# Designing a helical minibinder against an HTH psq-type domain protein

A surface rich in proline, glycine and exposed backbone poses a particular chemical problem. It offers few side chains to grip, and any polar group that a binder buries there needs a partner to replace the water it loses. The site considered here is such a surface, bordered by aromatic and charged residues, on an HTH psq-type domain-containing protein from the Chryseobacterium group.

Target sequence: MSEFRYHPEIEGLKVNENGSEILLNDQKIEIKVRKNGKNPFRFIYFKGNQIGLARLILECWGGMPPEPKLTAKHKNGDHTNYHYQNLHWSGNGGNSRFPSKLTPENKREILQKIEEGKGDSEIAKEYGVTRNTIFNLRKKEKK

The starting binder has 64 residues and presents two helices to this site.

Starting design: NELREELERRRNRIMRRIRRIAYELIKEARRRGDEEAVEEILEMYNEMMDLVNEIFQRLRELLQ

All structures are models, and whether a mutation strengthens, weakens or maintains binding is decided by computation, not measurement. Each round mutates the best design so far, the incumbent, and is compared with it. Mutations always refer to the binder.

## Round 1: R4N/R19W

Both positions lie in helix 1. R4 has no steady target contact, while R19 lies against target M64, P65 and P66 and hydrogen-bonds to the P65 backbone. With R4N/R19W, predicted affinity holds, and the starting design stays. N4 also makes no contact. W19 keeps the hydrogen bond and the packing on M64 and P66, suggesting that indole, another broad, flat donor, can stand in for guanidinium.

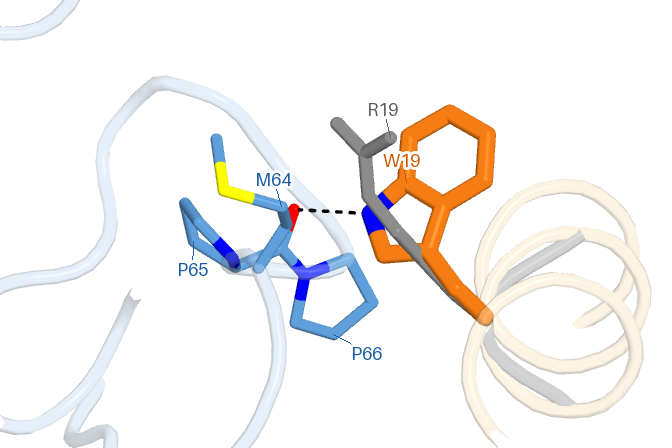
R19W beside target M64, P65 and P66, with the old binder laid onto the new pose, the old side chain gray, the new one orange and target residues blue. The close-ups each come from a single predicted structure, whose polar contacts are dashed; a bond that most other predictions lack is treated as absent in the text.

## Round 2: R4F/M49I

R4 is out of contact, and M49 in helix 2 only grazes target G62 and G63. The R4F/M49I variant is predicted to bind better and becomes the incumbent. F4 makes no steady contact, and I49 brushes target G62 and W89. The pose shifts, bringing binder A22 onto target P66 as binder L42 leaves it. The new seating may explain the gain, but neither mutation can be credited alone.

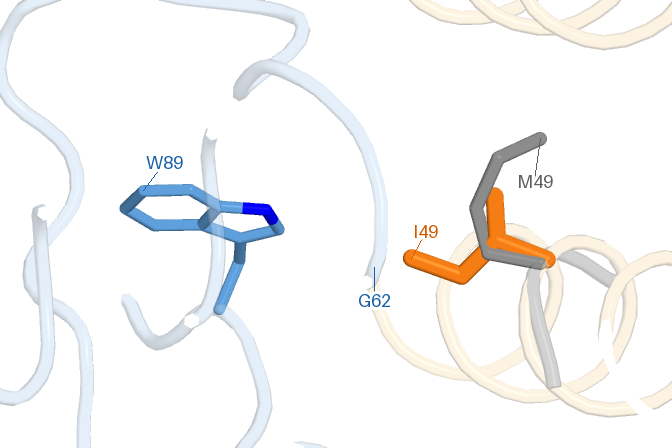
M49I with target G62 and W89, the old binder laid onto the new pose.

## Round 3: D50Q

D50 in helix 2 forms a salt bridge with target K75. Variant D50Q is classed as affinity-enhancing in the prediction and is carried forward. Q50 rests on target Y84 and hydrogen-bonds to its backbone, while binder M15 and I49 settle onto target G62. A longer, neutral amide that can both donate and accept hydrogen bonds seems to suit this spot better than a charge pair.

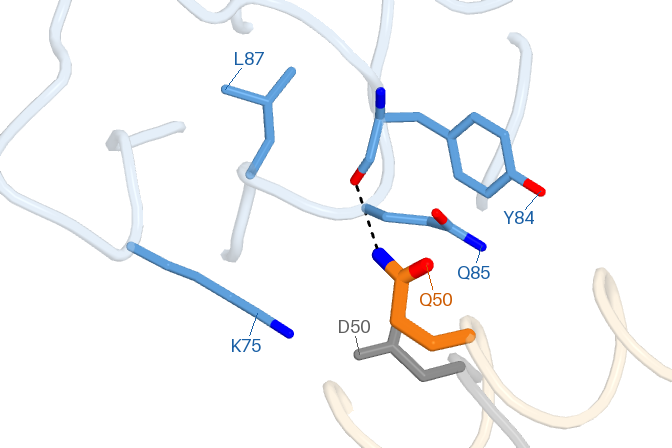
D50Q with target K75, Y84, Q85 and L87.

## Round 4: F4L

F4, near the start of helix 1, has no lasting contact with the target. The computed outcome for F4L, relative to the incumbent, is a loss, so F4 stays. L4 makes no contact either. Binder R60 moves near the like-charged target R5, but the contacts offer no clear explanation.

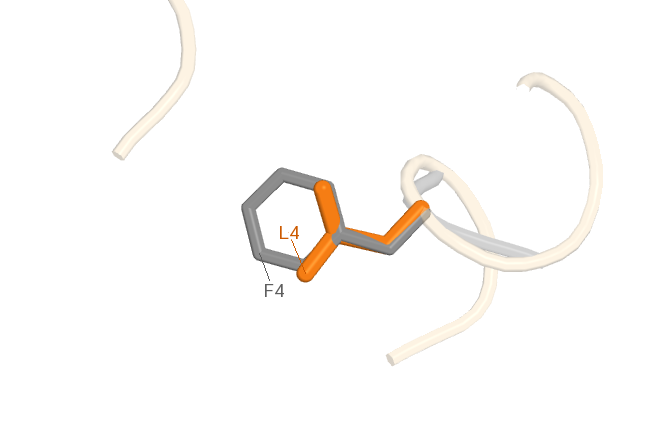
F4L, the old binder laid onto the new pose, with no target residue near enough to draw.

## Round 5: Y45W/R60L

In helix 2, Y45 hydrogen-bonds to the backbone of target M64 and packs against P66 and W89, while R60 forms a salt bridge with target E3. After Y45W/R60L, the binder is expected to bind far more loosely, and the pair is discarded. W45 retains only P66, and L60 scarcely reaches E3. Losing the tyrosine hydroxyl is a plausible cause, although the salt bridge disappears at the same time.

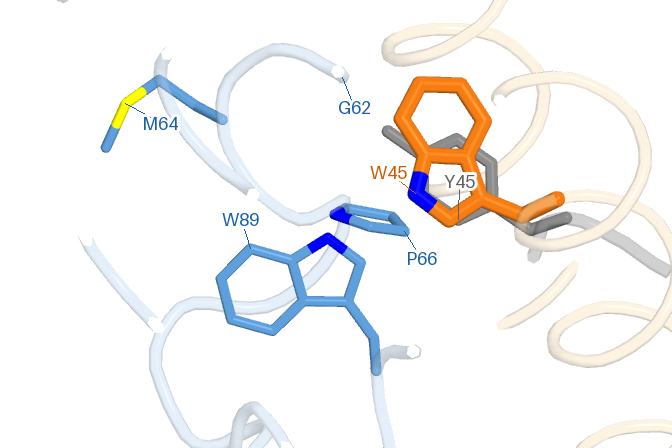
Y45W with target G62, M64, P66 and W89.

## Round 6: I26L/Q57R

I26 in helix 1 sits against target P66 and E67, and Q57 in helix 2 just brushes target E17. The modelled affinity conferred by I26L/Q57R exceeds that of the incumbent, and both mutations are kept. L26 touches the same residues, while R57 has no steady partner. Leucine favors a helix more than isoleucine does, which may help, but the contacts do not account for the gain.

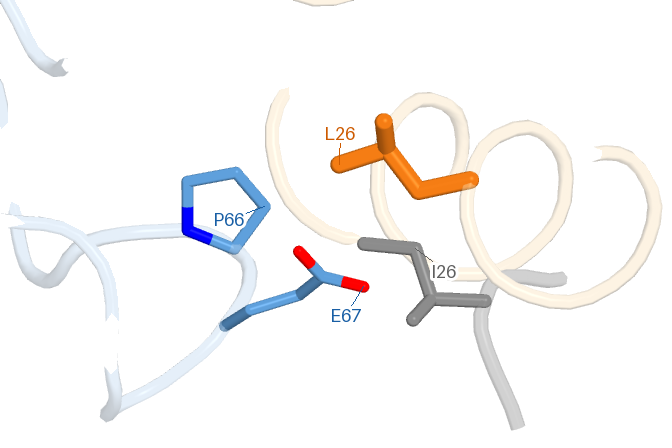
I26L with target P66 and E67.

## Round 7: I14T/Y23A

In helix 1, I14 has no steady target contact and Y23 leans on target P66. As a result of I14T/Y23A, predicted affinity falls sharply, and the variant is dropped. No reliable pose emerges, so its contacts cannot be read. Alanine removes a ring from the proline, and threonine may destabilize the helix; either could contribute.

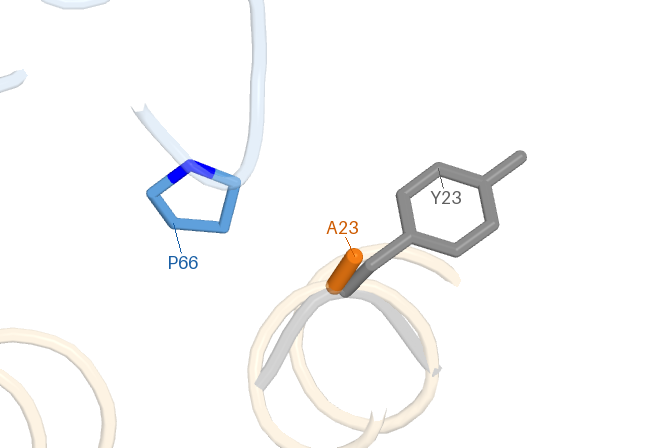
Y23A with target P66, the variant laid onto the earlier design's pose.

## Round 8: N12M

N12 in helix 1 makes no consistent contact with the target. The N12M variant is a keeper, predicted to bind better, and becomes the incumbent. M12 lightly touches target P8 and G63. A flexible, nonpolar side chain may suit this edge of the site, and methionine is also a better helix former than asparagine.

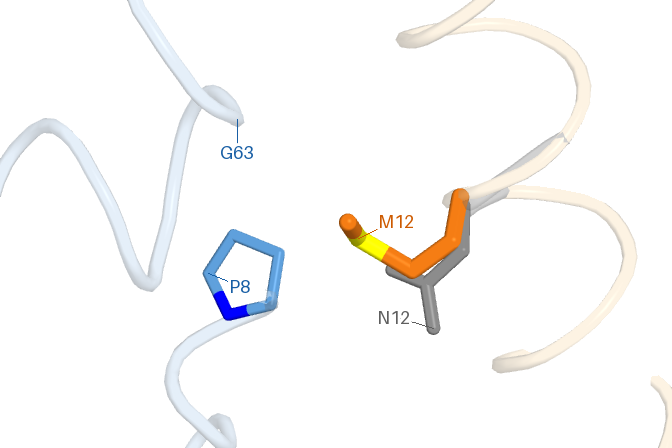
N12M with target P8 and G63, the old binder laid onto the new pose.

## Round 9: E36D

E36 in helix 2 meets target S121 and R131 in the starting design but has no steady partner in the incumbent. Variant E36D is computed to be affinity-preserving and is not adopted. D36 is equally unengaged, so shortening the acid probably matters little.

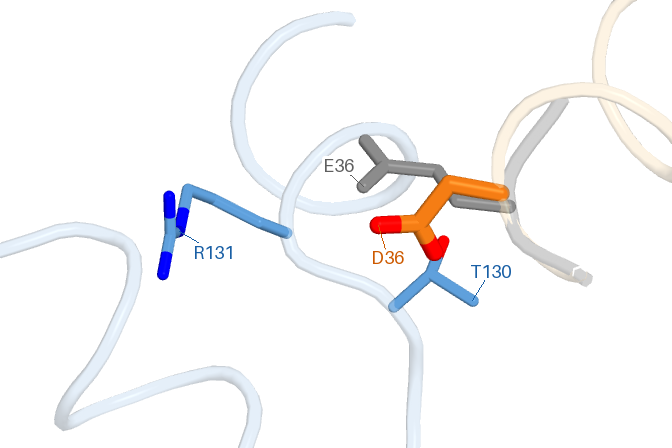
E36D with target T130 and R131, the old binder laid onto the new pose.

## Round 10: R19Y/Y45E

R19 covers target M64 through P66 and hydrogen-bonds to the M64 and P65 backbone. From the other helix, Y45 also bonds to M64 and packs on P66 and W89. The predicted outcome for R19Y/Y45E is a heavy loss, and the incumbent stands. In a different pose, Y19 lies on target L58, G62 and W89, and E45 pairs with target K75. Changing both residues apparently removes the hold on the proline loop, and the new contacts do not compensate.

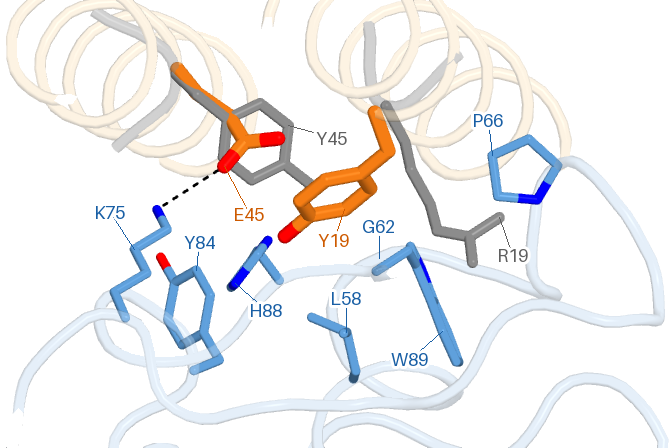
R19Y/Y45E with target L58, G62, P66, K75, Y84, H88 and W89, the old binder laid onto the new pose.

## Round 11: M12F/E39G

M12 grazes target P8 and G63, while E39 in helix 2 has no steady contact. After M12F/E39G, the binder is expected to bind more loosely, and neither mutation is kept. F12 packs on P8, and G39 remains out of contact. The rigid ring may fit less well, or glycine may loosen helix 2.

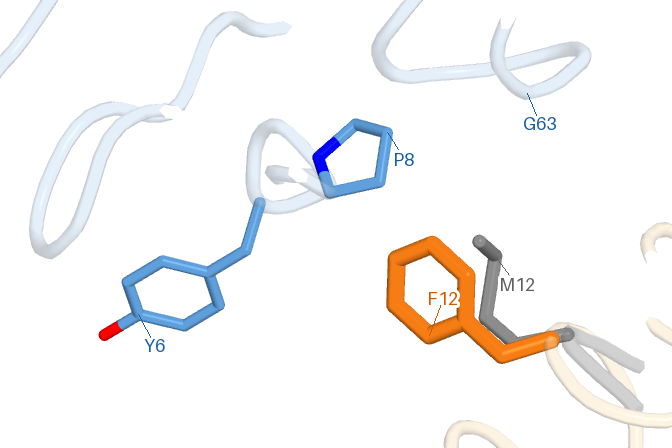
M12F with target Y6, P8 and G63.

## Round 12: R11W/R30E

In helix 1, R11 lies against target R5 and hydrogen-bonds to the backbone of target C60 and W61. R30 packs on target E67 and K69, forming a salt bridge with E67. The computed affinity of R11W/R30E trails far behind that of the incumbent, which remains. W11 has no steady contact, and E30 pairs with K69 but faces the like charge of E67. The pose shifts, and binder E8, M15 and R19 lose contacts too. The missing backbone bonds and the reversed charge are both plausible causes.

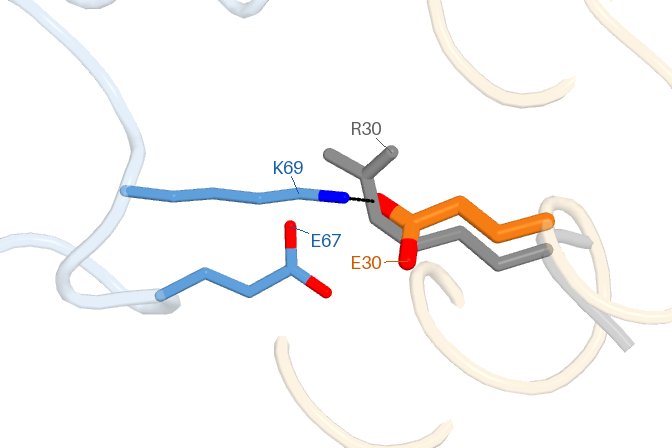
R30E with target E67 and K69, the old binder laid onto the new pose.

## Round 13: Y23L

Y23 in helix 1 rests on target P66. As a result of Y23L, predicted affinity decreases steeply, so tyrosine stays. The pose shifts, L23 meets target P8 instead, and binder Y45 loses its bond to target M64. Aromatic faces pack well against proline, and together with round 7 this suggests that the ring helps hold the binder in register.

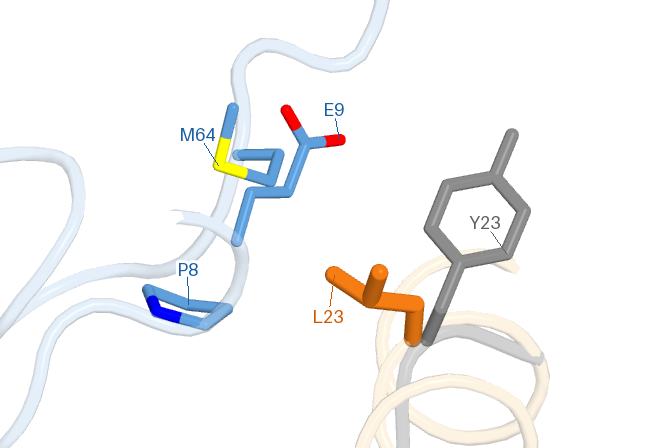
Y23L with target P8, E9 and M64, the old binder laid onto the new pose.

## Round 14: G33N

G33 sits in the loop between the helices, with no steady target contact. The G33N variant shows no predicted gain or loss and is set aside. N33 makes no contact either, and asparagine often tolerates the turn geometry of glycine. Binder R19 loses its backbone hydrogen bonds in this model, so those bonds may not be decisive alone.

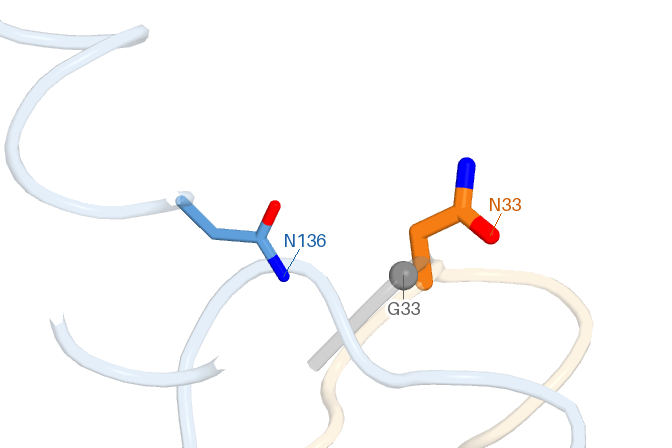
G33N with target N136.

## Round 15: N46Y/I49Q

In helix 2, N46 packs on target H88 and W89 and hydrogen-bonds to the W89 backbone, while I49 covers target G62. Variant N46Y/I49Q is predicted to be strongly affinity-lowering and is rejected. Y46 contacts target K75, Q85, L87 and H88, bonding to the Q85 backbone instead. Q49 adds a bond to G62, but binder Q50 loses its bond to target Y84. The bulky ring may disrupt backbone pairing, or a polar residue at 49 may be costly to bury.

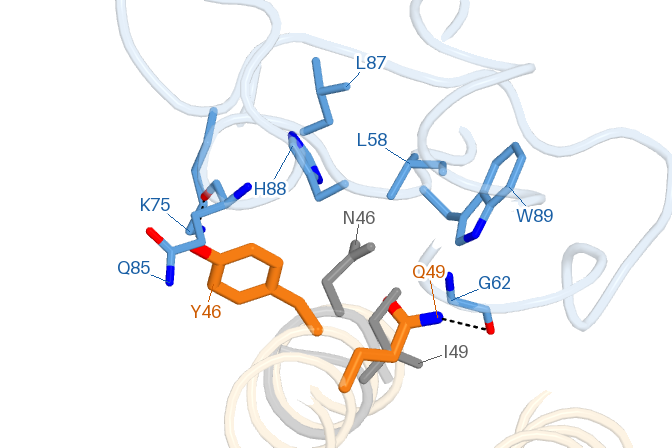
N46Y/I49Q with target L58, G62, K75, Q85, L87, H88 and W89.

## Round 16: A22R

A22 in helix 1 sits against target P66. The modelled outcome for A22R is a large loss against the incumbent, so alanine stays. The binder adopts another pose, in which R22 only skims target E9. There is probably no room for a long, charged side chain where the helix meets the proline.

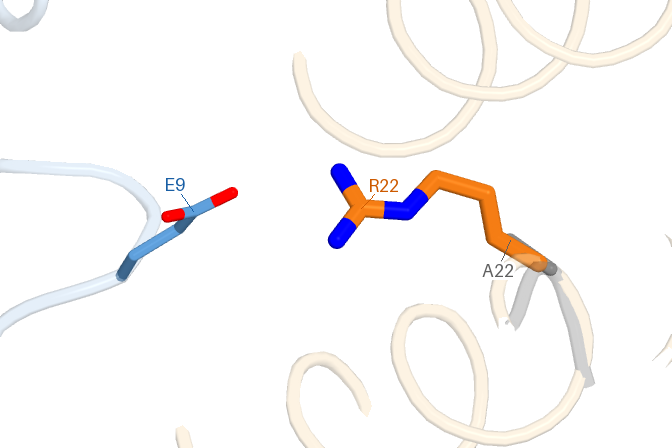
A22R with target E9, the old binder laid onto the new pose.

## Round 17: R19E

R19 in helix 1 spans target M64 through P66 and hydrogen-bonds to the loop's backbone. After R19E, the binder is expected to bind much more loosely, and arginine is retained. E19 still touches M64 and P66 but forms neither bond. Given the tolerance of tryptophan in round 1, positive charge seems dispensable. The likelier problem is a carboxylate beside backbone carbonyls that it cannot satisfy.

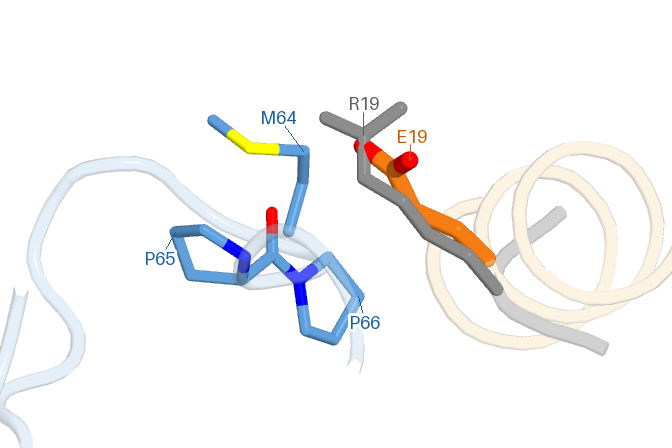
R19E with target M64, P65 and P66.

## Round 18: L42F

L42 in helix 2 nestles against target L70, W89 and S90. The predicted affinity of L42F trails that of the incumbent, and leucine stays. F42 keeps L70 but trades W89 and S90 for G91, while binder Y23 and R30 lose their packing on target P66 and E67. The larger ring may wedge helix 1 away from the loop.

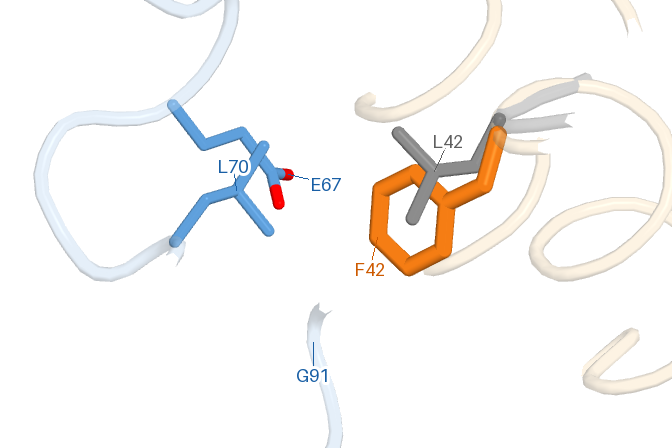
L42F with target E67, L70 and G91, the old binder laid onto the new pose.

## Round 19: E39S

E39 in helix 2 has no stable target partner. With E39S, computed affinity holds, and the incumbent is unchanged. S39 is likewise out of contact. The acid thus appears dispensable, which points to glycine or F12 as the trouble in round 11.

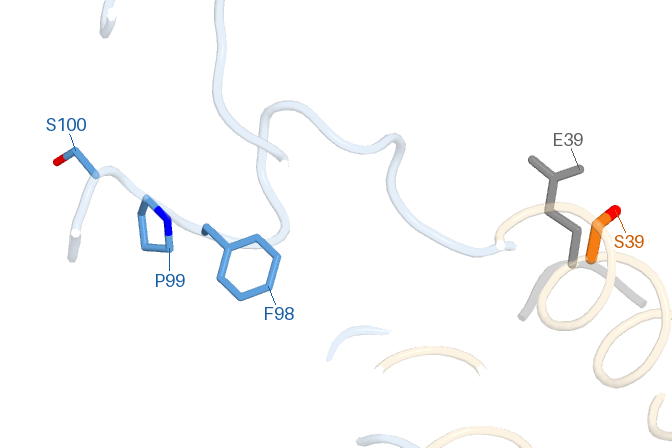
E39S with target F98, P99 and S100.

## The final design

The best design is the incumbent from round 8, R4F/N12M/I26L/M49I/D50Q/Q57R. It is predicted to bind far better than the start, with a confidently modelled interface.

Final design: NELFEELERRRMRIMRRIRRIAYELLKEARRRGDEEAVEEILEMYNEMIQLVNEIFRRLRELLQ

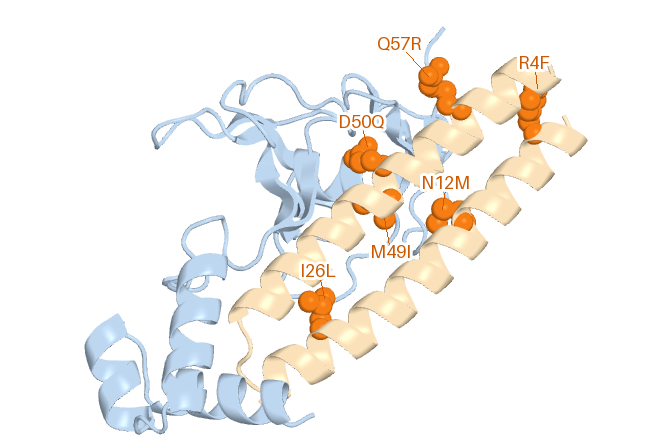
The whole final complex, with the target pale blue, the binder pale orange and side chains that differ from the start as orange spheres.

## What this target wants from a binder

The predictions favor a close fit around the target's M64–P66 loop. In the binder, this means a small residue at 22, an aromatic ring at 23, an aliphatic side chain at 26 and a broad hydrogen-bond donor such as arginine at 19. Leucine is preferred to phenylalanine at 42, beside target L70 and W89.

The favored polar groups largely address the target's backbone. Binder R11 bonds to target C60 and W61, Y45 to M64, N46 to W89, Q50 to Y84 and L87, and N53 to W61. Of these, only Q50 is tested by itself, and it outperforms a salt-bridging aspartate. Binder M15 and I49 cover target G62, and R30 pairs with target E67. The models also prefer methionine at 12 and, for reasons the contacts do not reveal, phenylalanine at 4, while 33, 36 and 39 tolerate the single substitutions tried.

The predictions argue against an acid at 19, a long charged residue at 22, loss of the ring at 23 and extra bulk at 42. Replacing R11, R30, Y45, N46 or I49 with the residues tried in the heavily penalized pairs also looks risky, although the individual costs remain unresolved.